# Editing a minibinder against an HTH arsR-type domain-containing protein

The target is a bacterial HTH arsR-type domain-containing protein.

Target sequence: MSDDACELLCIDFDHAESLRTALPDEDLLARRAERLRALGEPTRLRIAHALHVGDELCVCDLAWIVGASKGLVSHHLRLLRAAGLVASRREGKLVMYRLSADGSGLLAAVRSLEAQVYPA

Starting binder: SNFTREELIAIGVLALGQYEGMTPEEVMADPAKRREYLSDLEKMSYDSLYELAADYLAENYGWSPD

Structure prediction before any mutation:
Amino acid sequence: MSDDACELLCIDFDHAESLRTALPDEDLLARRAERLRALGEPTRLRIAHALHVGDELCVCDLAWIVGASKGLVSHHLRLLRAAGLVASRREGKLVMYRLSADGSGLLAAVRSLEAQVYPA
Amino acid sequence: SNFTREELIAIGVLALGQYEGMTPEEVMADPAKRREYLSDLEKMSYDSLYELAADYLAENYGWSPD
């Protein structure tokens, strides 16, 4: 077995301790991970983009726009809502969906990475 | 993790129907809806299929992956 197996710290102990102490709270990191996972699916990204541009849309609108069944869109909206990335309200007999503040912010971060790819 | 892709798709058909307010019997009696759902499901990755199926099984049967 190679002596390259890492059984000891590469950095000094006090520095390692300070880094451990600086980690965000475990519950906070779990919530961040859940939000990232919720948006990190191609159809959910398409739904989020449609809501960004269209502001408020119902399930039928989204199904048409993203090219999926209403059942599949409903599934993804449930997951986005559970992660706090979309909100819903009733308008008559329809349920309308929009990005929450958290959803808008996370999508904006994703879109800012894309802006670096296209030269003038 | 012990589901085949075909098993996940079968569960997915029922899951998508349920989101649209259909019982399993109603889904099985509607070939046009089954074709629509299969079109969605056949394009999905294994991980996305698993996510859909796990959610359905948890909601309806109390199932968990452990």

All structures and binding changes here are computed, not measured, and reflect how a structure prediction model rates each mutant's interface.

## 1. E42R and S64T

What happens when the starting binder, the first template, receives E42R in helix 3 and S64T in a loop?

Result: Computed binding goes up, and this mutant becomes the template. Neither position holds a steady contact with the target before or after. E42R reverses a charge and S64T adds a methyl group, but the contacts do not explain the gain.

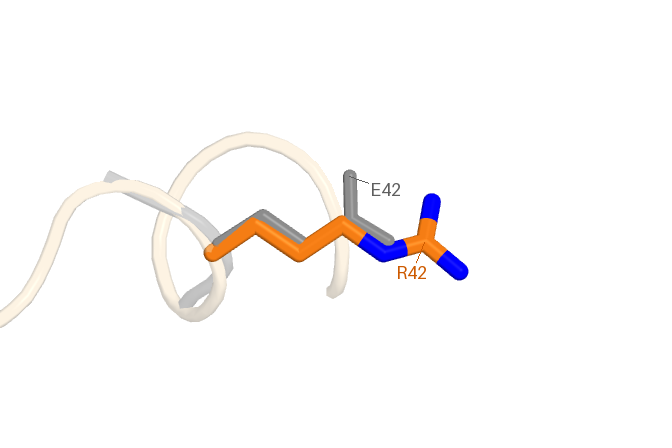
E42R, with no target residue near enough to draw; close-ups show the old side chain in gray, the new one in orange and target residues in blue. These views use one predicted model apiece and draw its polar contacts as dashes; the text counts only contacts that most of the models share.

## 2. L16A and D55E

How does the template respond to L16A in helix 1 and D55E in helix 4?

Result: The predicted effect is strongly negative. In the template, L16 rests against target G71 and L72, while D55 forms a salt bridge with target R78. The mutant cannot be placed confidently on the target. Alanine may be too small to fill leucine's space, though the longer acid at 55 could also contribute.

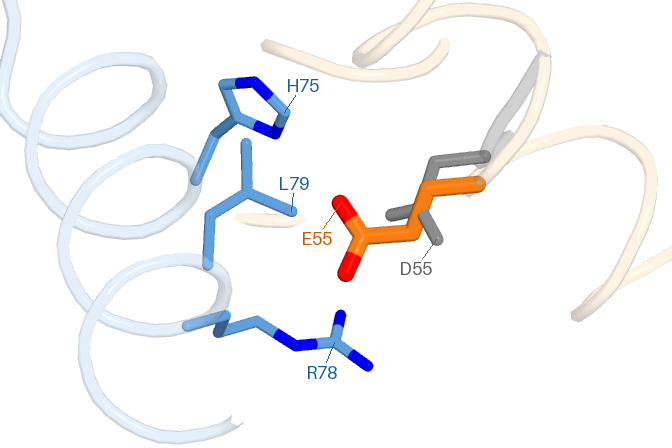
D55E beside target H75, R78 and L79.

## 3. Y37L and D40E

What follows from making both Y37L and D40E in helix 3?

Result: Computed binding goes down sharply. Binder Y37 lies against target S69, a contact leucine does not keep. E40 preserves aspartate's hydrogen bonding to the backbone and side chain of target S69, but its packing shifts from target A68 and L72 to S69 and L72. Elsewhere, binder E36 loses target S69, binder S48 loses its hydrogen bond to target E41, and binder D55 gains contact with target H75. Hydrogen bonding alone seems insufficient when the surrounding fit changes.

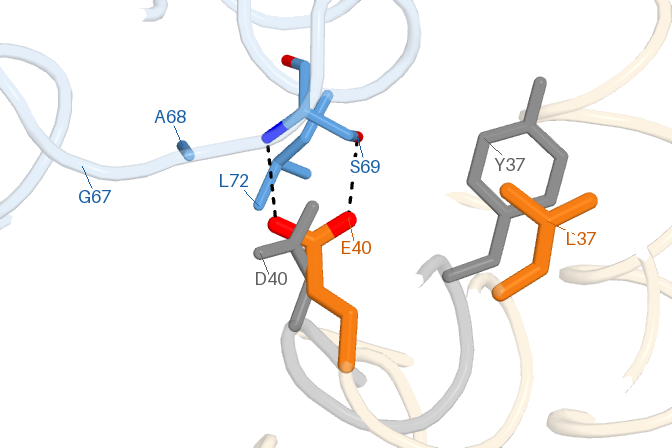
D40E and Y37L with target G67, A68, S69 and L72.

## 4. E36L and D40S

What if two acids in helix 3 are replaced, through E36L and D40S?

Result: The predicted effect is large and negative, with no reliable bound arrangement. The template's E36 touches target S69, while its D40 hydrogen-bonds to that serine and sits against target A68 and L72. A serine at 40 may be too short to reach this target loop, and leucine at 36 offers no polar group. Their separate effects are unknown.

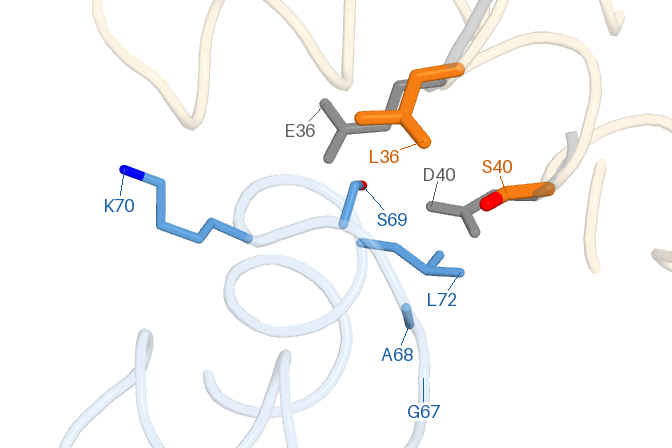
D40S and E36L near target G67, A68, S69, K70 and L72.

## 5. E36N and L52S

Which way does computed binding move with E36N in helix 3 and L52S in helix 4?

Result: It goes far down, and the complex becomes uncertain. Binder L52 normally lies against target H75, and a small polar serine would probably cover that ring poorly. E36N also shortens and neutralizes a side chain that touches target S69, so either edit could be responsible.

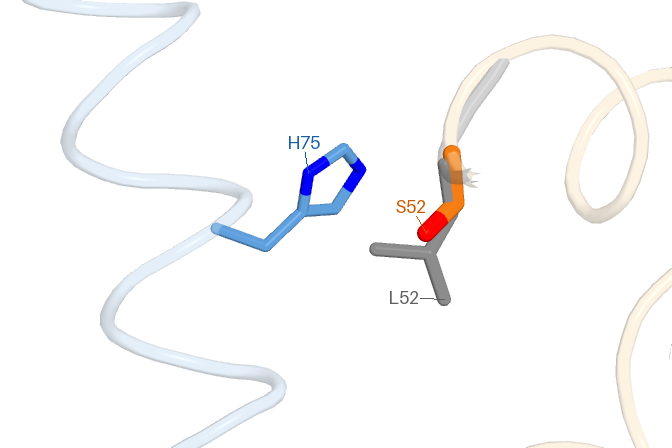
L52S next to target H75.

## 6. T4S and D55P

How does a mutant with T4S in the opening loop and D55P in helix 4 fare?

Result: The predicted effect is positive, and both edits join the template. Position 4 has no lasting target contact either way. P55 gives up aspartate's salt bridge to target R78 without making a new contact, and the hydrogen bond from binder S48 to target E41 disappears too.

These losses do not explain the gain, especially since proline usually strains a helix. They do suggest that both interactions are dispensable, the salt bridge perhaps because binder E59 still pairs with target R78.

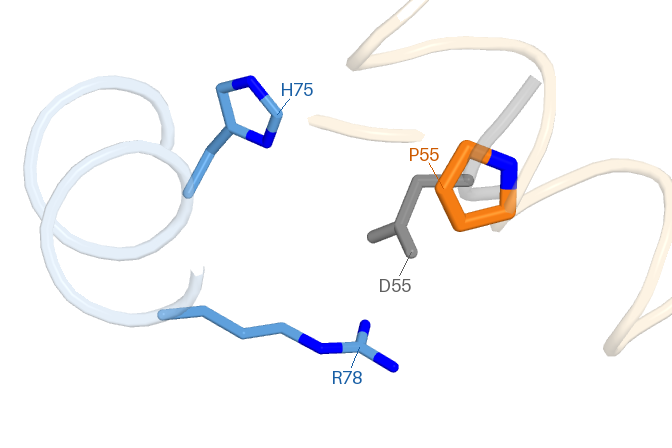
D55P with target H75 and R78.

## 7. S39A and A58G

What do S39A in helix 3 and A58G in helix 4 do to this template?

Result: Computed binding goes down, so the edits are dropped. Neither position steadily engages the target in either design, and the contacts offer no explanation. Glycine's flexibility might loosen helix 4 just beside binder E59, but A58G is not tested alone.

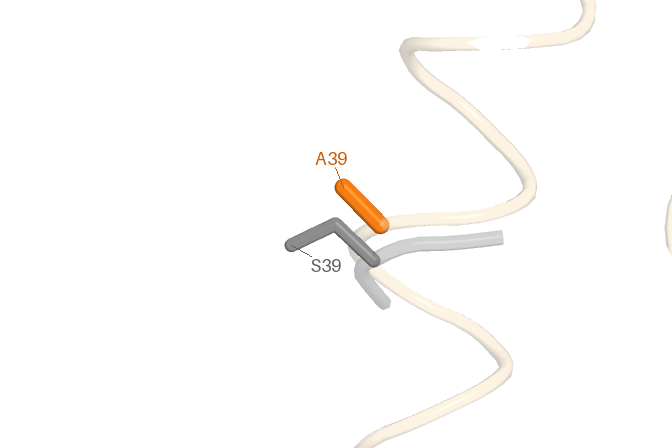
S39A, with no target residue close enough to show.

## 8. L52M and E59M

What comes of placing two methionines in helix 4, as L52M and E59M?

Result: Computed binding drops steeply. M52 still lies against target H75, as leucine does. M59, however, only grazes target R78, where glutamate forms a salt bridge. Losing that charge pair is a plausible cause, particularly with the acid at binder position 55 already gone, although an altered fit at 52 cannot be excluded.

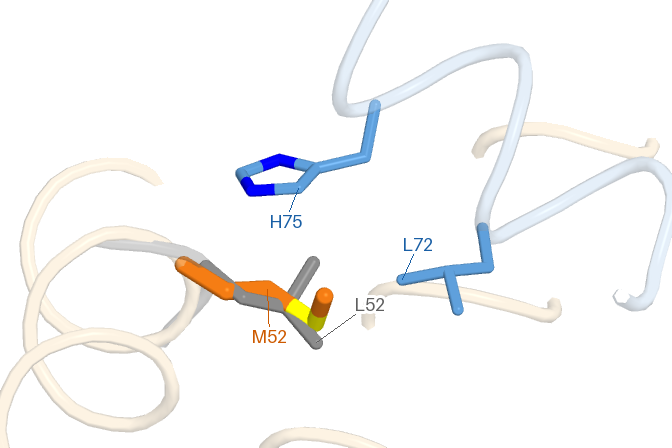
L52M alongside target L72 and H75.

## 9. Y37N and E51L

What is the effect of Y37N in helix 3 combined with E51L in helix 4?

Result: The predicted effect is strongly negative, leaving the binder's placement unresolved. The template's E51 forms a salt bridge with target R44 and contacts target L79. Leucine could supply nonpolar contact but cannot pair with arginine's charge. Y37N meanwhile removes the ring that meets target S69, so two separate patches may suffer.

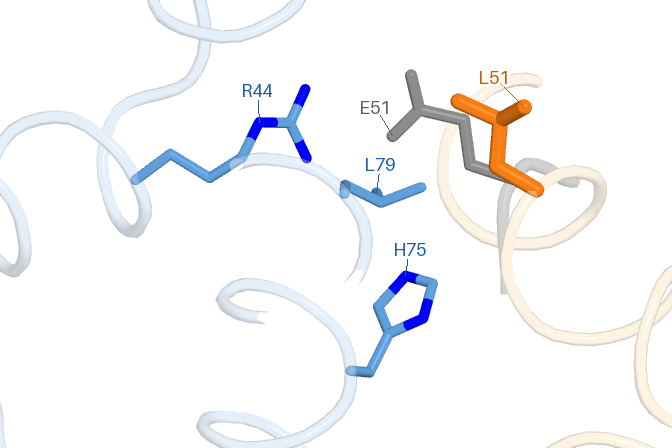
E51L among target R44, H75 and L79.

## 10. L16V and Y19T

How do L16V and Y19T, both in helix 1, change the prediction?

Result: Computed binding falls a long way, and no dependable pose emerges. In the template, L16 covers target G71 and L72, while Y19 spans target G71, S74, H75 and R78 and hydrogen-bonds to that arginine. Glycine's lack of a side chain leaves room on the target helix for large binder residues. Valine and threonine probably reach less of this surface, and their beta-branched shapes are less suited to a helix.

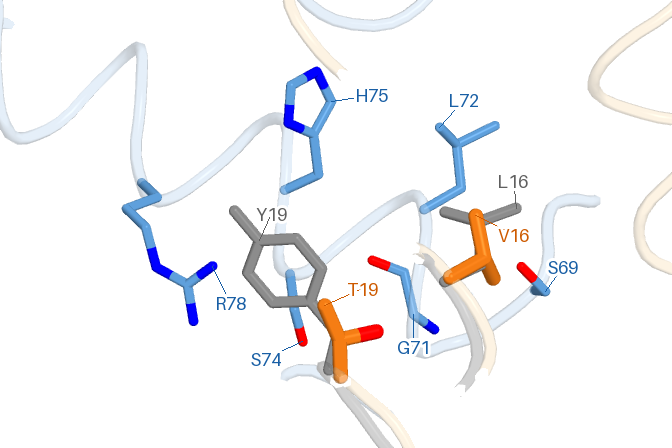
Y19T and L16V facing target S69, G71, L72, S74, H75 and R78.

## 11. Y19L and E20K

What happens when neighbors in helix 1 change through Y19L and E20K?

Result: There is a large negative predicted effect, with no confident docking. Leucine lacks the broad ring and hydroxyl that binder Y19 presents to the target helix. Binder E20 contacts target K70 and G71 and hydrogen-bonds to the G71 backbone. Lysine cannot accept such a bond and may be repelled by target K70. Both edits plausibly contribute.

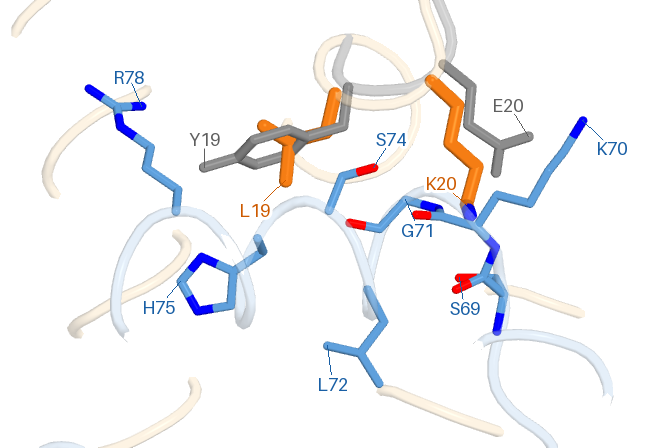
Y19L and E20K laid onto the template's pose, with target residues including K70, G71, H75 and R78.

## 12. L16Y and D40L

Where does computed binding go with L16Y in helix 1 and D40L in helix 3?

Result: It goes down markedly, and the bound structure is uncertain. Binder D40 hydrogen-bonds to target S69 and touches target L72. Leucine is similar in shape, but its side chain cannot hydrogen-bond. Tyrosine at 16 may also crowd target G71 and L72, where the original leucine fits.

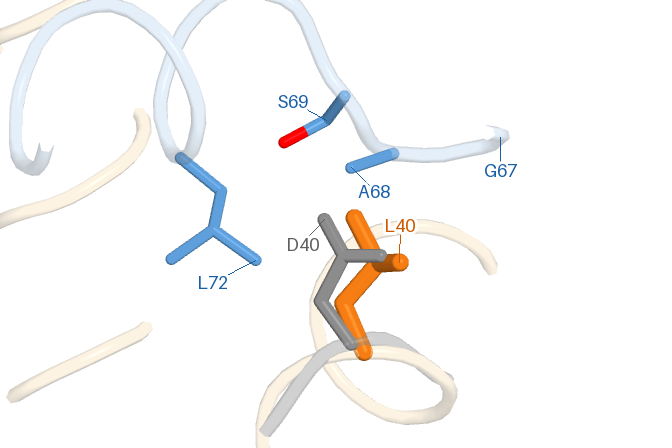
D40L overlaid on the template's pose, near target G67, A68, S69 and L72.

## 13. E6D and M28E

What results from E6D in helix 1 together with M28E in helix 2?

Result: Computed binding goes up, making this mutant the template. Neither the old nor the new residues maintain contact with the target. E6D shortens an acid and M28E replaces a nonpolar side chain with a charged one. An indirect effect through the binder's fold or overall charge is possible, but the contacts leave the gain unexplained.

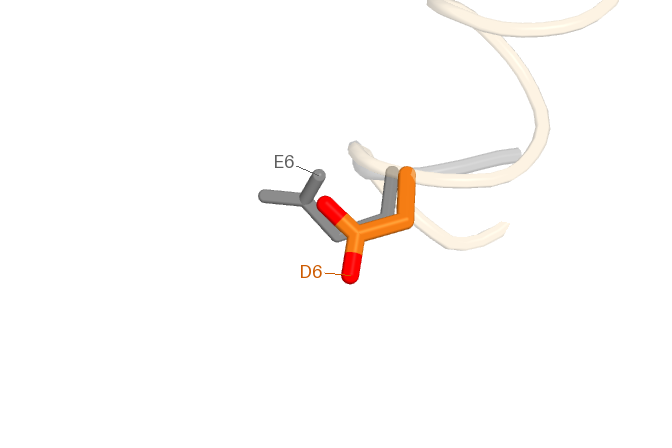
E6D, with no target residue within drawing distance.

## 14. Y19P and E36A

How does the template take Y19P in helix 1 and E36A in helix 3?

Result: The predicted effect is heavily negative, and the model cannot settle on a complex. This template's Y19 has no steady hydrogen bond to the target but still covers target G71, S74, H75 and R78. Proline removes the aromatic surface and may distort helix 1. E36A also trims away most of a side chain that meets target S69.

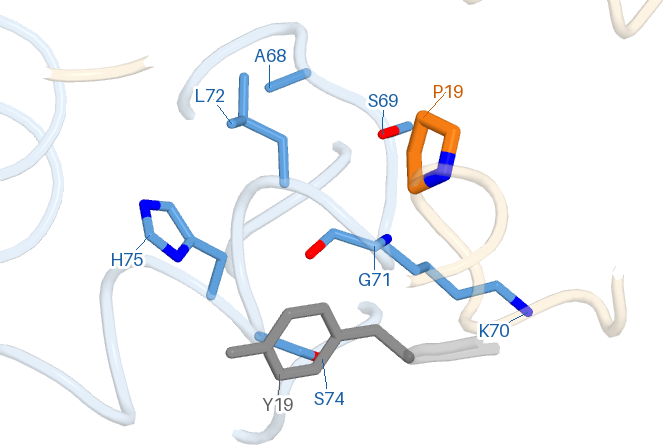
Y19P placed on the template's pose, with target residues including G71, S74 and H75.

## 15. Y19K and D40S

What does pairing Y19K in helix 1 with D40S in helix 3 do?

Result: Computed binding goes far down, without a trustworthy pose. Lysine is a poor substitute for a flat ring and would bring positive charge toward target R78. Serine may fail to reproduce binder D40's hydrogen bonding to target S69. D40S also appears in mutant 4, but each time a second edit obscures its share.

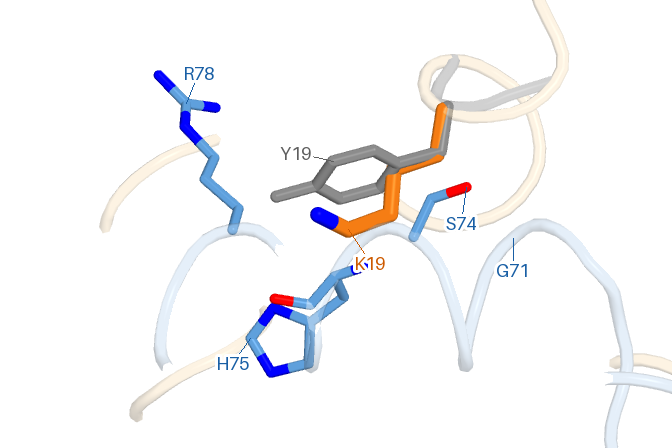
Y19K superimposed on the template's pose, beside target G71, S74, H75 and R78.

## 16. E20I and S48H

What is predicted for E20I in helix 1 with S48H in helix 4?

Result: The predicted effect is negative and large. I20 stays against target K70 but loses glutamate's packing and backbone hydrogen bond with target G71. H48 makes fuller contact with target E41, which serine only brushes. The loss at target G71 may outweigh that addition, or histidine may itself be unfavorable. Added contact at one position does not guarantee a better design.

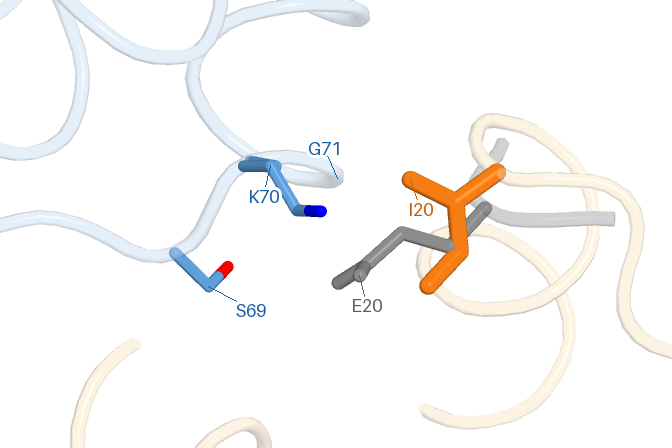
E20I with target S69, K70 and G71.

## 17. S48W and E51Q

How does the design fare with S48W and E51Q, both in helix 4?

Result: Computed binding declines sharply, and the mutant's position on the target is unclear. Glutamine keeps the size of binder E51 but lacks the charge for its salt bridge with target R44. Tryptophan adds considerable bulk where binder S48 just skims target E41. Lost charge pairing, crowding or both could account for the drop.

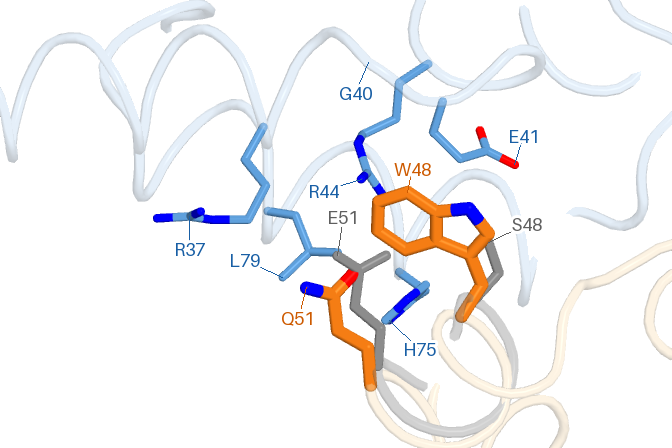
S48W and E51Q near target R37, G40, E41, R44, H75 and L79.

## 18. L16N and M44W

What follows from L16N in helix 1 and M44W in the loop after helix 3?

Result: The predicted effect is very negative, with no well-defined complex. Binder L16 and M44 both lie against target L72, forming a small hydrophobic cluster, and L16 also meets target G71. Asparagine brings a polar amide into that cluster, while tryptophan may be too large and rigid for methionine's space.

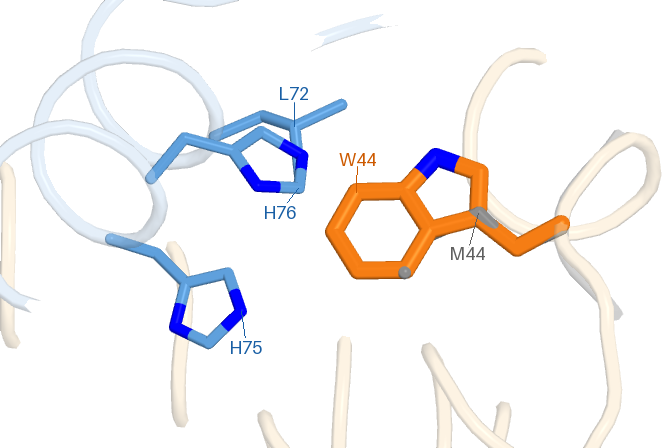
M44W laid over the template's pose, with target L72, H75 and H76.

## 19. E20K and Y37F

Which way do E20K in helix 1 and Y37F in helix 3 shift computed binding?

Result: It goes down greatly, and the model finds no convincing placement. Y37F removes only a hydroxyl from the residue touching target S69. E20K is chemically more drastic, reversing the charge beside target K70 and removing the acceptor for the target's G71 backbone. Mutants 11 and 16 also point toward binder E20 mattering, though none isolates it.

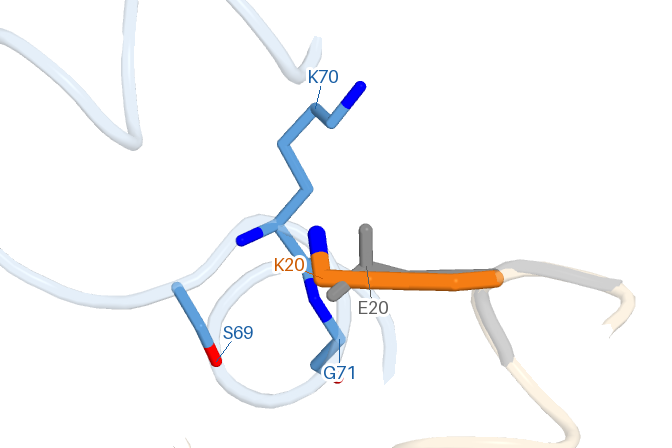
E20K set onto the template's pose, next to target S69, K70 and G71.

## What the predictions favor

The best design is mutant 13, which carries T4S, E6D, M28E, E42R, D55P and S64T. Its computed binding is far above that of the starting binder, and its predicted interface is confident.

Final binder: SNFSRDELIAIGVLALGQYEGMTPEEVEADPAKRREYLSDLRKMSYDSLYELAAPYLAENYGWTPD

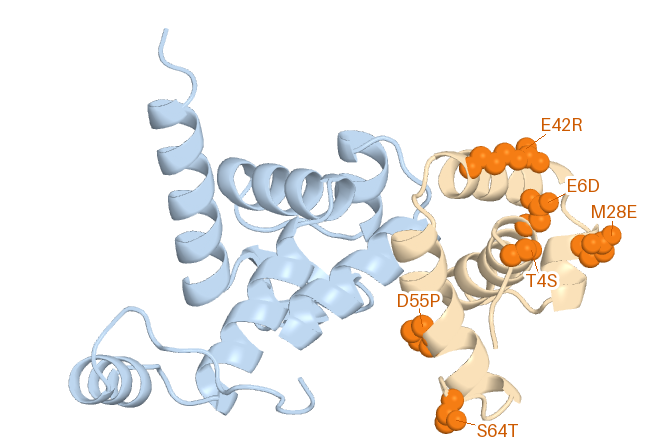
The whole final complex, with the target in pale blue, the binder in pale orange and side chains that differ from the start as orange spheres.

None of the retained new residues steadily contacts the target, so the gains appear indirect. Because the edits come in pairs, preferences at individual positions are inferences.

Along the target helix from K70 to L79, the predictions favor well-fitted nonpolar and aromatic side chains: binder L16 and M44 around target L72, binder L52 against target H75, and binder Y19 across target G71, S74, H75 and R78. At the start of that helix and in the loop before it, they favor acidic hydrogen-bond acceptors: binder E20 for the target's G71 backbone, and the shorter binder D40 for target S69, with binder E36 and Y37 packed alongside. They also favor a glutamate for each contacted arginine, binder E51 for target R44 and binder E59 for target R78.

The predictions argue against neutralizing or reversing these acids, replacing the ring at binder position 19, or changing the size or polarity of the hydrophobic cluster. Not every polar contact appears necessary, since the best design does without binder D55's salt bridge and binder S48's hydrogen bond.